# Reading a minibinder's interface with an SH3 domain-containing protein

The surface this binder covers is a patch of loops, with one strand residue, on an SH3 domain-containing protein from Micromonospora. The binder has 93 residues.

Target sequence: MTTRRMSARLAGIALLAAAVTYVVPATPASAACGQGWSDRSSRTAVVTADGVRYRTGPHTSCTAYGQVNRGVTAYLDCATRGDTVNGIAVWWHARFSTGGSGFISGAYLNPWVQYTTENC

Starting binder: GELMELFFLHVKIEIKKKKGKKVEIVEGILAFKDKKLAEKRKKQLEKLLKKYGVKDAEIEVTEEEIPENVELDDEEEVFEAFKKRVKKAIEAA

Computed backbone of the complex, before any changes:
Amino acid sequence: MTTRRMSARLAGIALLAAAVTYVVPATPASAACGQGWSDRSSRTAVVTADGVRYRTGPHTSCTAYGQVNRGVTAYLDCATRGDTVNGIAVWWHARFSTGGSGFISGAYLNPWVQYTTENC
Amino acid sequence: GELMELFFLHVKIEIKKKKGKKVEIVEGILAFKDKKLAEKRKKQLEKLLKKYGVKDAEIEVTEEEIPENVELDDEEEVFEAFKKRVKKAIEAA
């Protein structure tokens, strides 16, 4: 769906304007780290690469709790959308056979699942 | 909300490794808003597997009604990424 967006011309500011320092507050994107989850899935998956991080939320900028290697079983809880990794934006909250838990990109899981209704 | 139909391409590919290595299993579930496109991608994947001599694969299109609008990744980008994953598994064999 195309939306109408109008470019606004920047109002000219005098070249002698004093330098102003201001702080821009963090965007709501940081609140998505620490996203809630619930156990909505009975799927399992296997991690397909070494050193794959599981995180506080479905973004590569979110703090990692730890990492898992190829062959680790992931017990999937629920899916959500986040950063696109290798063509898909699906992330899972998972509990791992190694004992950790967190959000992992679906790009590193087998089965590779583009969409599910088992949403966080 | 309104119901909409999604069409799922369920893929399970078994790639036998030479000389006693483990079978590599590649699985995926891709979603489409168009049944004809899902069937086309199934045929494209079957052709790819035939080209590389992969004989053990299950590829099935199913459908499901869901109660809400669905945001999907770009279909072509997702399919090409999945195809690349399959090719890498074949080449590693």

The binder's second strand runs along target residues N110 to Q114, and its second helix lies against target W112. Its first strand and a loop meet target Y115, and that loop also reaches target R81.

All structures and changes in binding described here are calculated, not measured. Each mutant is compared with the reference, the best design so far, and its edits are kept only if it becomes the new reference. Edited residues always belong to the binder.

## The second strand and its neighbors

E27 touches target P111 and makes backbone hydrogen bonds with N110 and W112, while the backbone of E71 bonds to target R81. What follows from E27→D with E71→D?

Prediction: Predicted affinity is lower, and the mutant has no reliable pose. Both edits keep the charge but shorten the side chain, and their effects cannot be separated here.

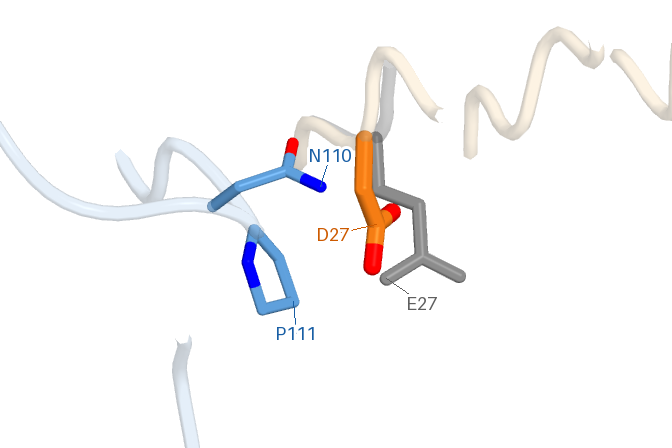
E27→D, laid onto the reference pose near target N110 and P111, with the old side chain gray, the new one orange and target residues blue. Only one of the repeated predictions is pictured each time, with dashes for its possible hydrogen bonds; the description keeps to bonds found in a majority of the models.

What if the same two glutamates change through E27→T and E71→W?

Prediction: The calculation disfavors this pair and finds no dependable binding arrangement. Two charges give way to a branched side chain and a bulky ring, and either edit could be responsible.

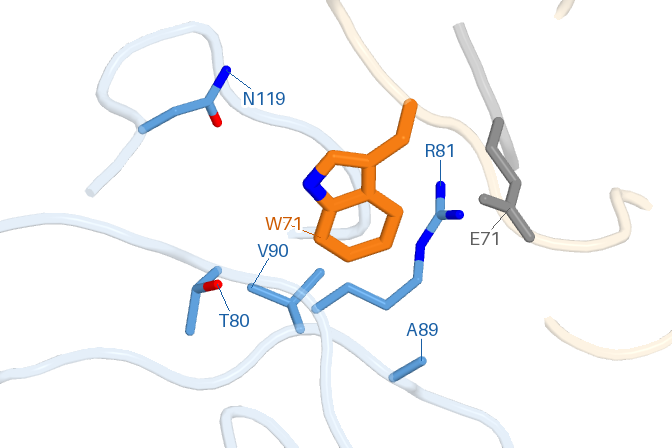
E71→W with target T80, R81, A89, V90 and N119.

G28, in the second strand, only grazes target P111 and W112. How does G28→N fare?

Prediction: Predicted affinity decreases sharply, and the pose is uncertain. A polar amide may be poorly suited to the space beside these largely nonpolar rings.

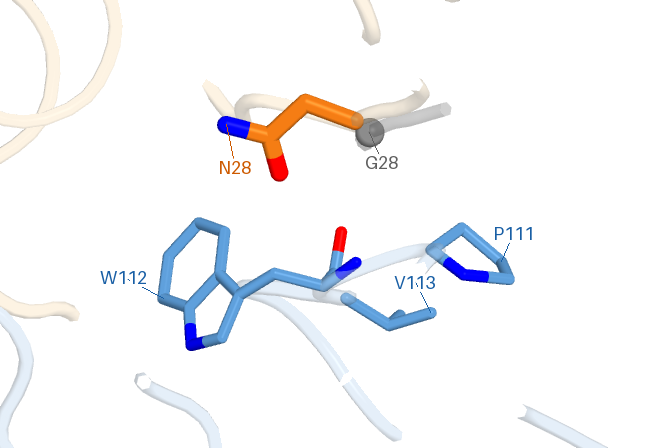
G28→N with target P111, W112 and V113.

Next to that glycine, I29 pairs its backbone with target W112 and Q114 and rests on V113. What do G28→V and I29→V do together?

Prediction: Predicted affinity is higher, and this mutant becomes the reference. V28 now lies against target W112, while V29 keeps the isoleucine's contacts. Valine suits strands and adds nonpolar surface where glycine had none, a plausible explanation, although neither edit is tested alone.

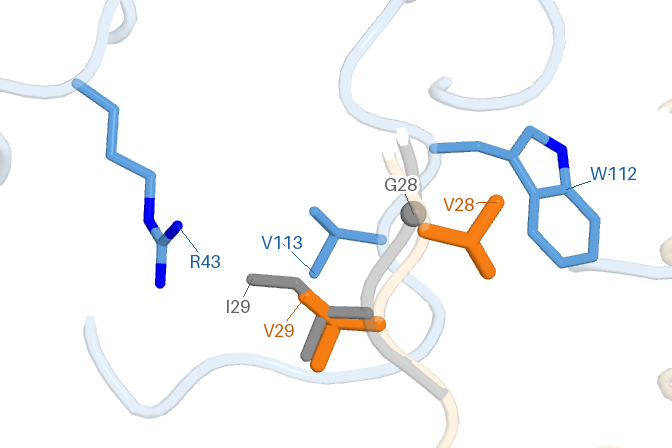
G28→V and I29→V with target R43, W112 and V113.

## Helix and strand around target W112

The binder's A81, in the second helix, sits against target W112. What is the effect of A81→N?

Prediction: This edit is strongly disfavored by the calculation. N81 leaves the tryptophan to touch target N86 and bond to its backbone, and binder E77 picks up a contact with target G87. The new hydrogen bond apparently cannot replace a snug nonpolar fit.

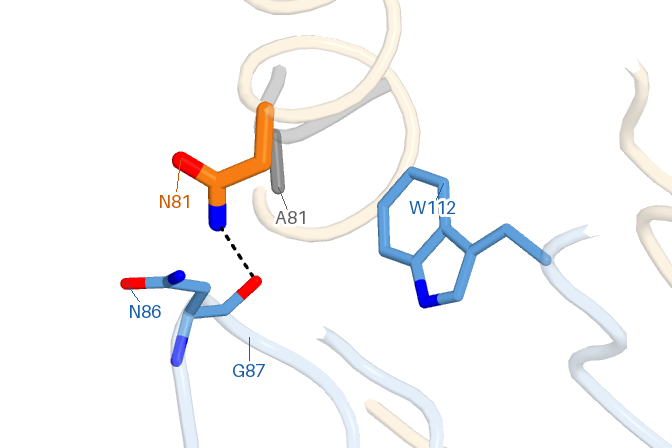
A81→N with target N86, G87 and W112.

E27 still runs along target N110, P111 and W112. What happens with E27→D alone?

Prediction: Predicted affinity is much lower. D27 keeps the same contacts, and binder I66 even gains one with target T117, so contacts do not explain the loss. Aspartate is generally a poor strand former and may weaken this segment.

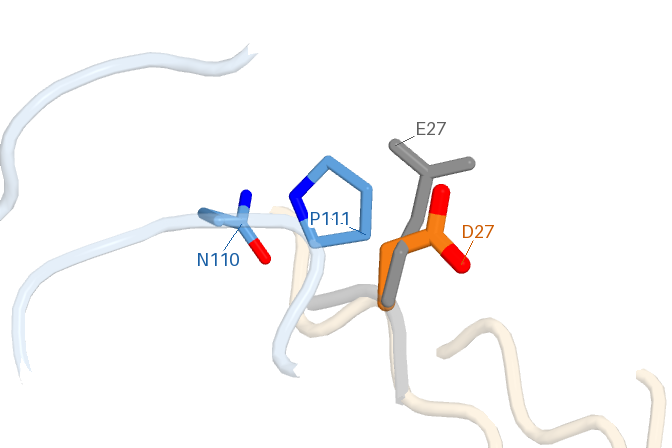
E27→D with target N110 and P111.

F82, in the helix, presses on target W112. How does F82→M fare alongside E27→K in the strand?

Prediction: Predicted affinity increases, and both edits enter the reference. K27 and M82 preserve the earlier contacts, which leaves the cause open. Flexible methionine may settle better against the tryptophan, or lysine may offer a more suitable charge.

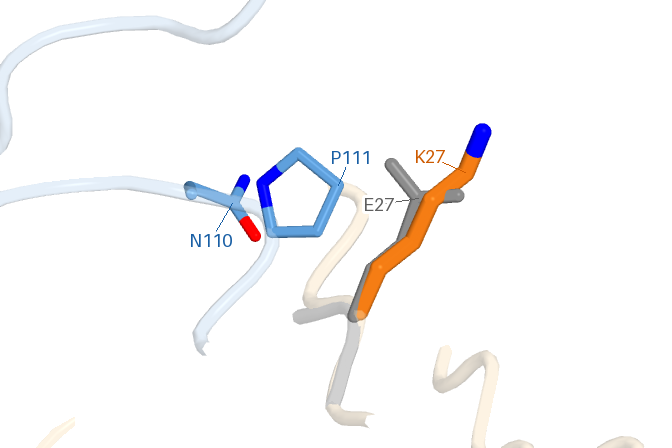
E27→K with target N110 and P111.

## The patches at target Y115 and W112

L6, in the first strand, lies against target Y115. What does L6→Q do?

Prediction: The result is a large decrease in predicted affinity. Q6 has no lasting contact with the target, suggesting that the tyrosine ring needs a nonpolar partner here.

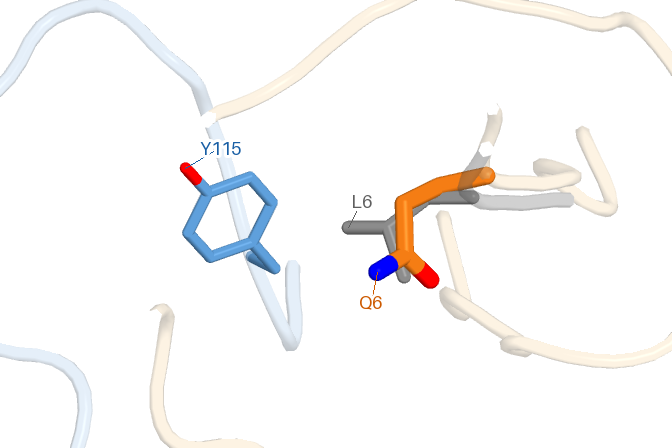
L6→Q with target Y115.

L30 in the strand and M82 in the helix both touch target W112. What comes of L30→F with M82→L?

Prediction: The calculation strongly disfavors the mutant and cannot place it with confidence. Both side chains remain hydrophobic, so shape may be the difficulty, though it is unclear at which position.

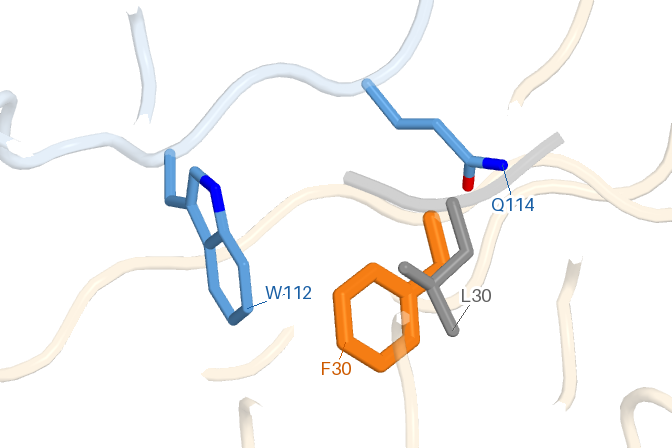
L30→F with target W112 and Q114.

The backbone of A31 bonds to target Q114, and M82 rests on target W112. How do A31→V and M82→R fare?

Prediction: Predicted affinity is far lower, with no trustworthy pose. Arginine could bring charge into a nonpolar cluster, and valine could crowd the end of the paired strand.

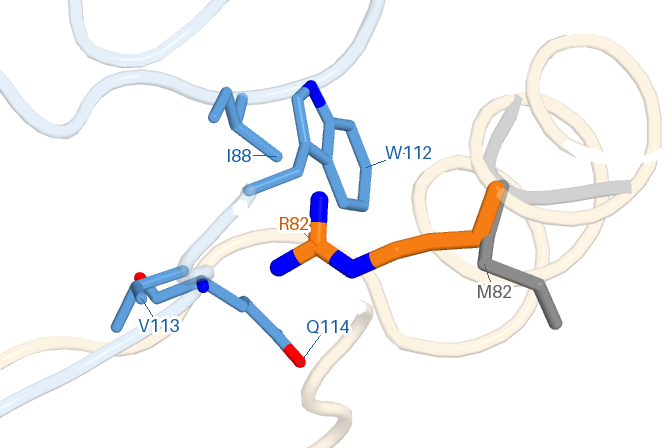
M82→R, laid onto the reference pose, with target I88, W112, V113 and Q114.

L72, in the binder's loop, contacts target Y115. What is the effect of L72→V?

Prediction: Predicted affinity decreases steeply, and the binder's placement becomes uncertain. Valine is shorter and branches closer to the backbone, so it may fail to reach the ring or may distort the loop.

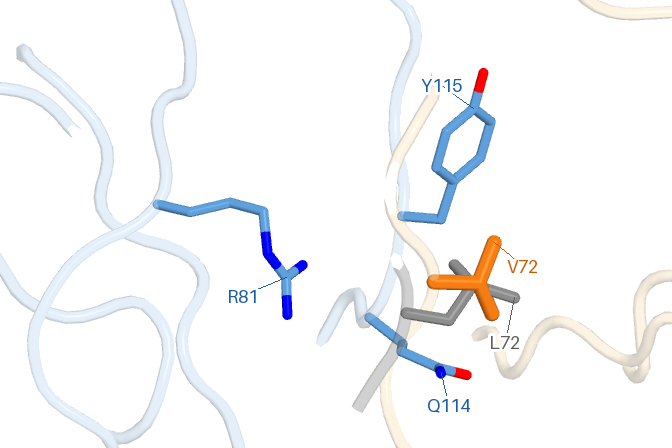
L72→V with target R81, Q114 and Y115.

## The rim and the helix face

E64, in the third strand, makes no persistent contact with the target. What does E64→W do?

Prediction: It is heavily disfavored by the calculation, and no reliable pose emerges. Lost contacts cannot account for this; replacing the glutamate may disturb the binder's own structure or charge balance.

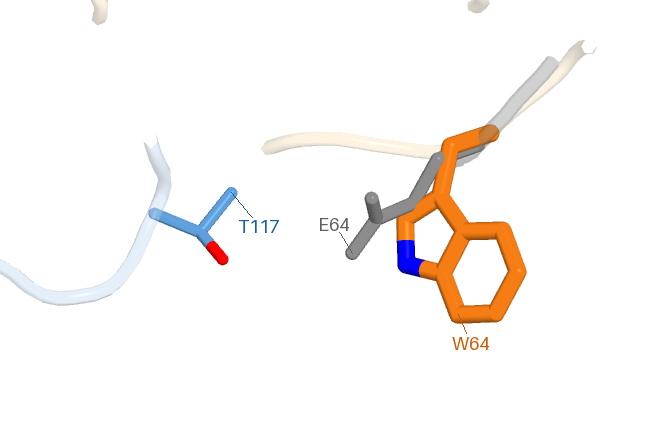
E64→W, laid onto the reference pose, with target T117.

R85, in the helix, bonds to the backbone of target A107 and L109 and leans on W112. What follows from R85→Y?

Prediction: Predicted affinity is higher, making this the new reference. Y85 stays against target W112 and hydrogen-bonds to N110, while binder I25 loses its backbone bond to N110. An aromatic ring probably complements the tryptophan while the hydroxyl retains a polar link.

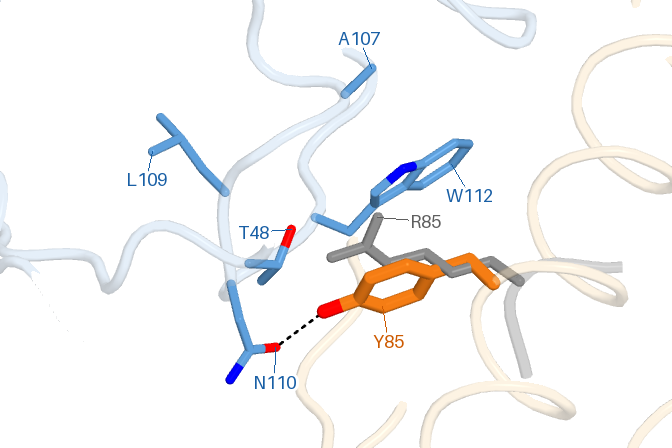
R85→Y with target T48, A107, L109, N110 and W112.

In this reference, E71 touches target R81 and forms both a salt bridge and a backbone bond with it. Binder A81 sits against target G87 and W112. What do E71→D and A81→F do?

Prediction: Predicted affinity decreases greatly. D71 keeps its other contacts but loses the salt bridge, F81 meets target N86 and W112, and binder I25 regains its bond to target N110. Short reach at 71, excess bulk at 81, or both could be the cause.

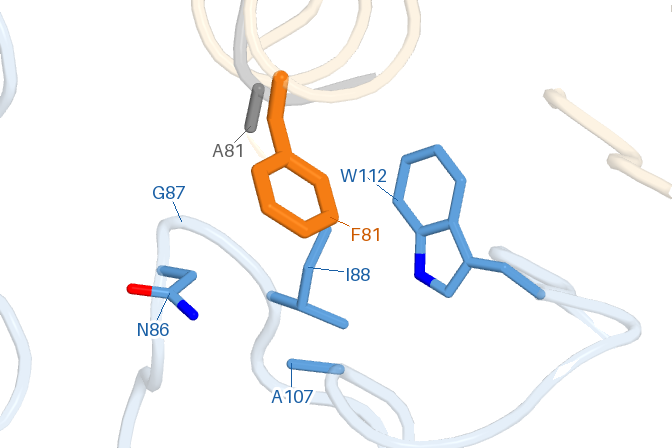
A81→F with target N86, G87, I88, A107 and W112.

A31 bonds through its backbone to target Q114, and E71 pairs with target R81. How does A31→D with E71→R fare?

Prediction: The pair is strongly disfavored by the calculation, with an unresolved pose. Arginine would face another positive charge, and aspartate might unsettle the strand pairing.

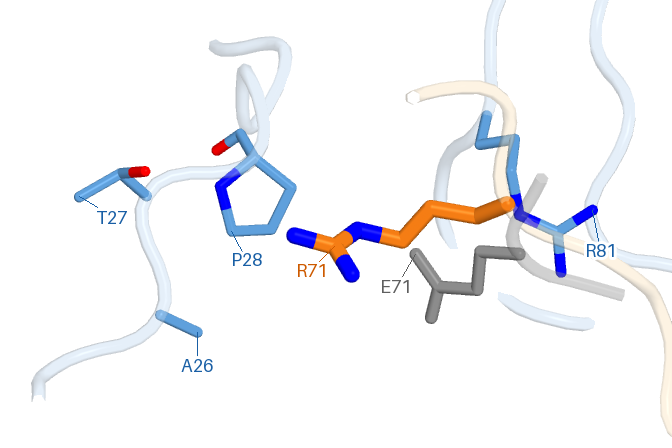
E71→R, laid onto the reference pose, with target A26, T27, P28 and R81.

## Strand positions and their surroundings

L30 lies against target W112. What is the effect of L30→M?

Prediction: Predicted affinity is lower. M30 loses the tryptophan and only brushes target Q114, although binder I66 now touches target T117 and binder Y85 bonds to the backbone of target L109. Leucine's particular shape seems to fit this pocket.

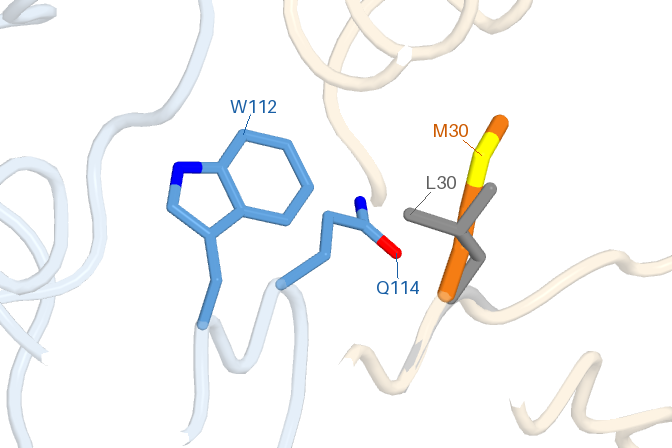
L30→M with target W112 and Q114.

E64 now just grazes target T117, while E71 holds its salt bridge to target R81. What comes of E64→K with E71→V?

Prediction: Predicted affinity is much lower, and the pose cannot be trusted. Valine cannot form the salt bridge, but the charge reversal at 64 may also contribute.

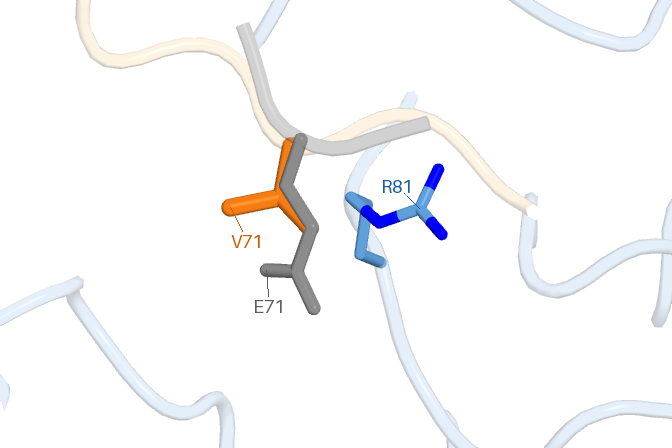
E71→V, laid onto the reference pose, with target R81.

V28 touches target W112, and binder A81 touches target G87 and W112. What happens with V28→I and A81→L?

Prediction: A large decrease in predicted affinity accompanies a shift in pose. I28 still meets target W112, L81 keeps only G87, and binder I25 recovers its bond to target N110. The extra bulk may push the binder out of position, though neither edit is isolated.

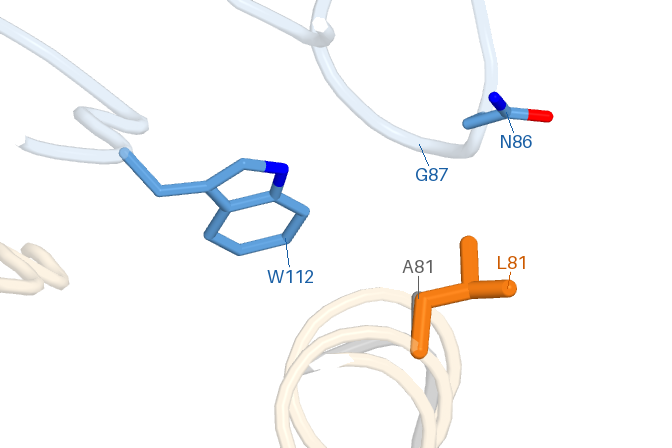
A81→L with target N86, G87 and W112, the old binder laid onto the new pose.

I25, in the second strand, has only a glancing contact with target N110. What does I25→Y do?

Prediction: Predicted affinity increases, and the edit joins the reference. The backbone of Y25 bonds to target N110, and binder Y85 gains a bond to the backbone of target L109. The ring itself makes no evident target contact, so it may help indirectly by positioning the strand. Both bonds also appear in disfavored mutants and cannot be the whole explanation.

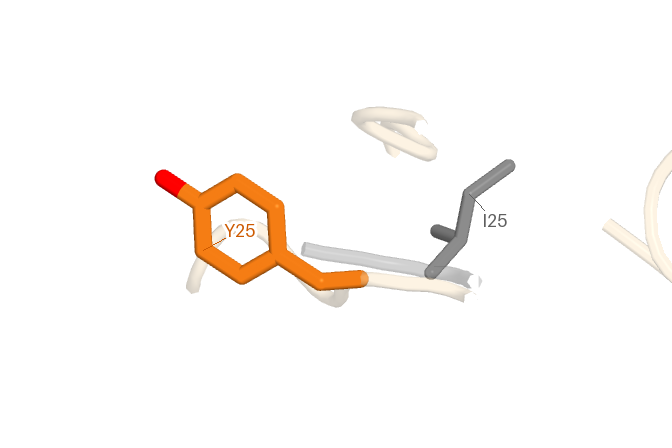
I25→Y, with no target residue close enough to be drawn.

## What this target wants from a binder

The best design carries I25→Y, E27→K, G28→V, I29→V, F82→M and R85→Y. Its predicted affinity is far higher than the starting binder's, and its interface is modelled with confidence.

Final binder: GELMELFFLHVKIEIKKKKGKKVEYVKVVLAFKDKKLAEKRKKQLEKLLKKYGVKDAEIEVTEEEIPENVELDDEEEVFEAMKKYVKKAIEAA

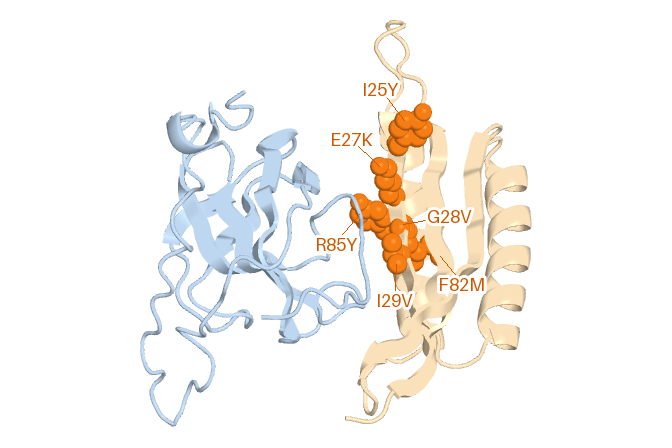
The final complex, with the target pale blue, the binder pale orange and side chains that differ from the start as orange spheres.

The predictions favor a strand whose backbone, at binder positions 25, 27, 29 and 31, bonds along target N110 to Q114. Tyrosine suits position 25, while lysine at 27 and valine at 29 succeed as parts of paired edits.

Around target W112, they favor closely fitted, largely nonpolar side chains: binder V28, L30, V78, M82 and Y85, with a small alanine at 81. Target Y115 is covered by binder L6, F8, V70 and L72, and leucine is preferred to the alternatives tried at 6 and 72. Binder D73 forms a salt bridge to target R81, and glutamate is the safer choice at 71, although that position is only changed alongside others.

The calculations argue against aspartate at 27, polar amides at 6, 28 and 81, methionine at 30 and tryptophan at 64. Every mutant that enlarges position 81 or alters position 31 is also disfavored, though most carry a second edit.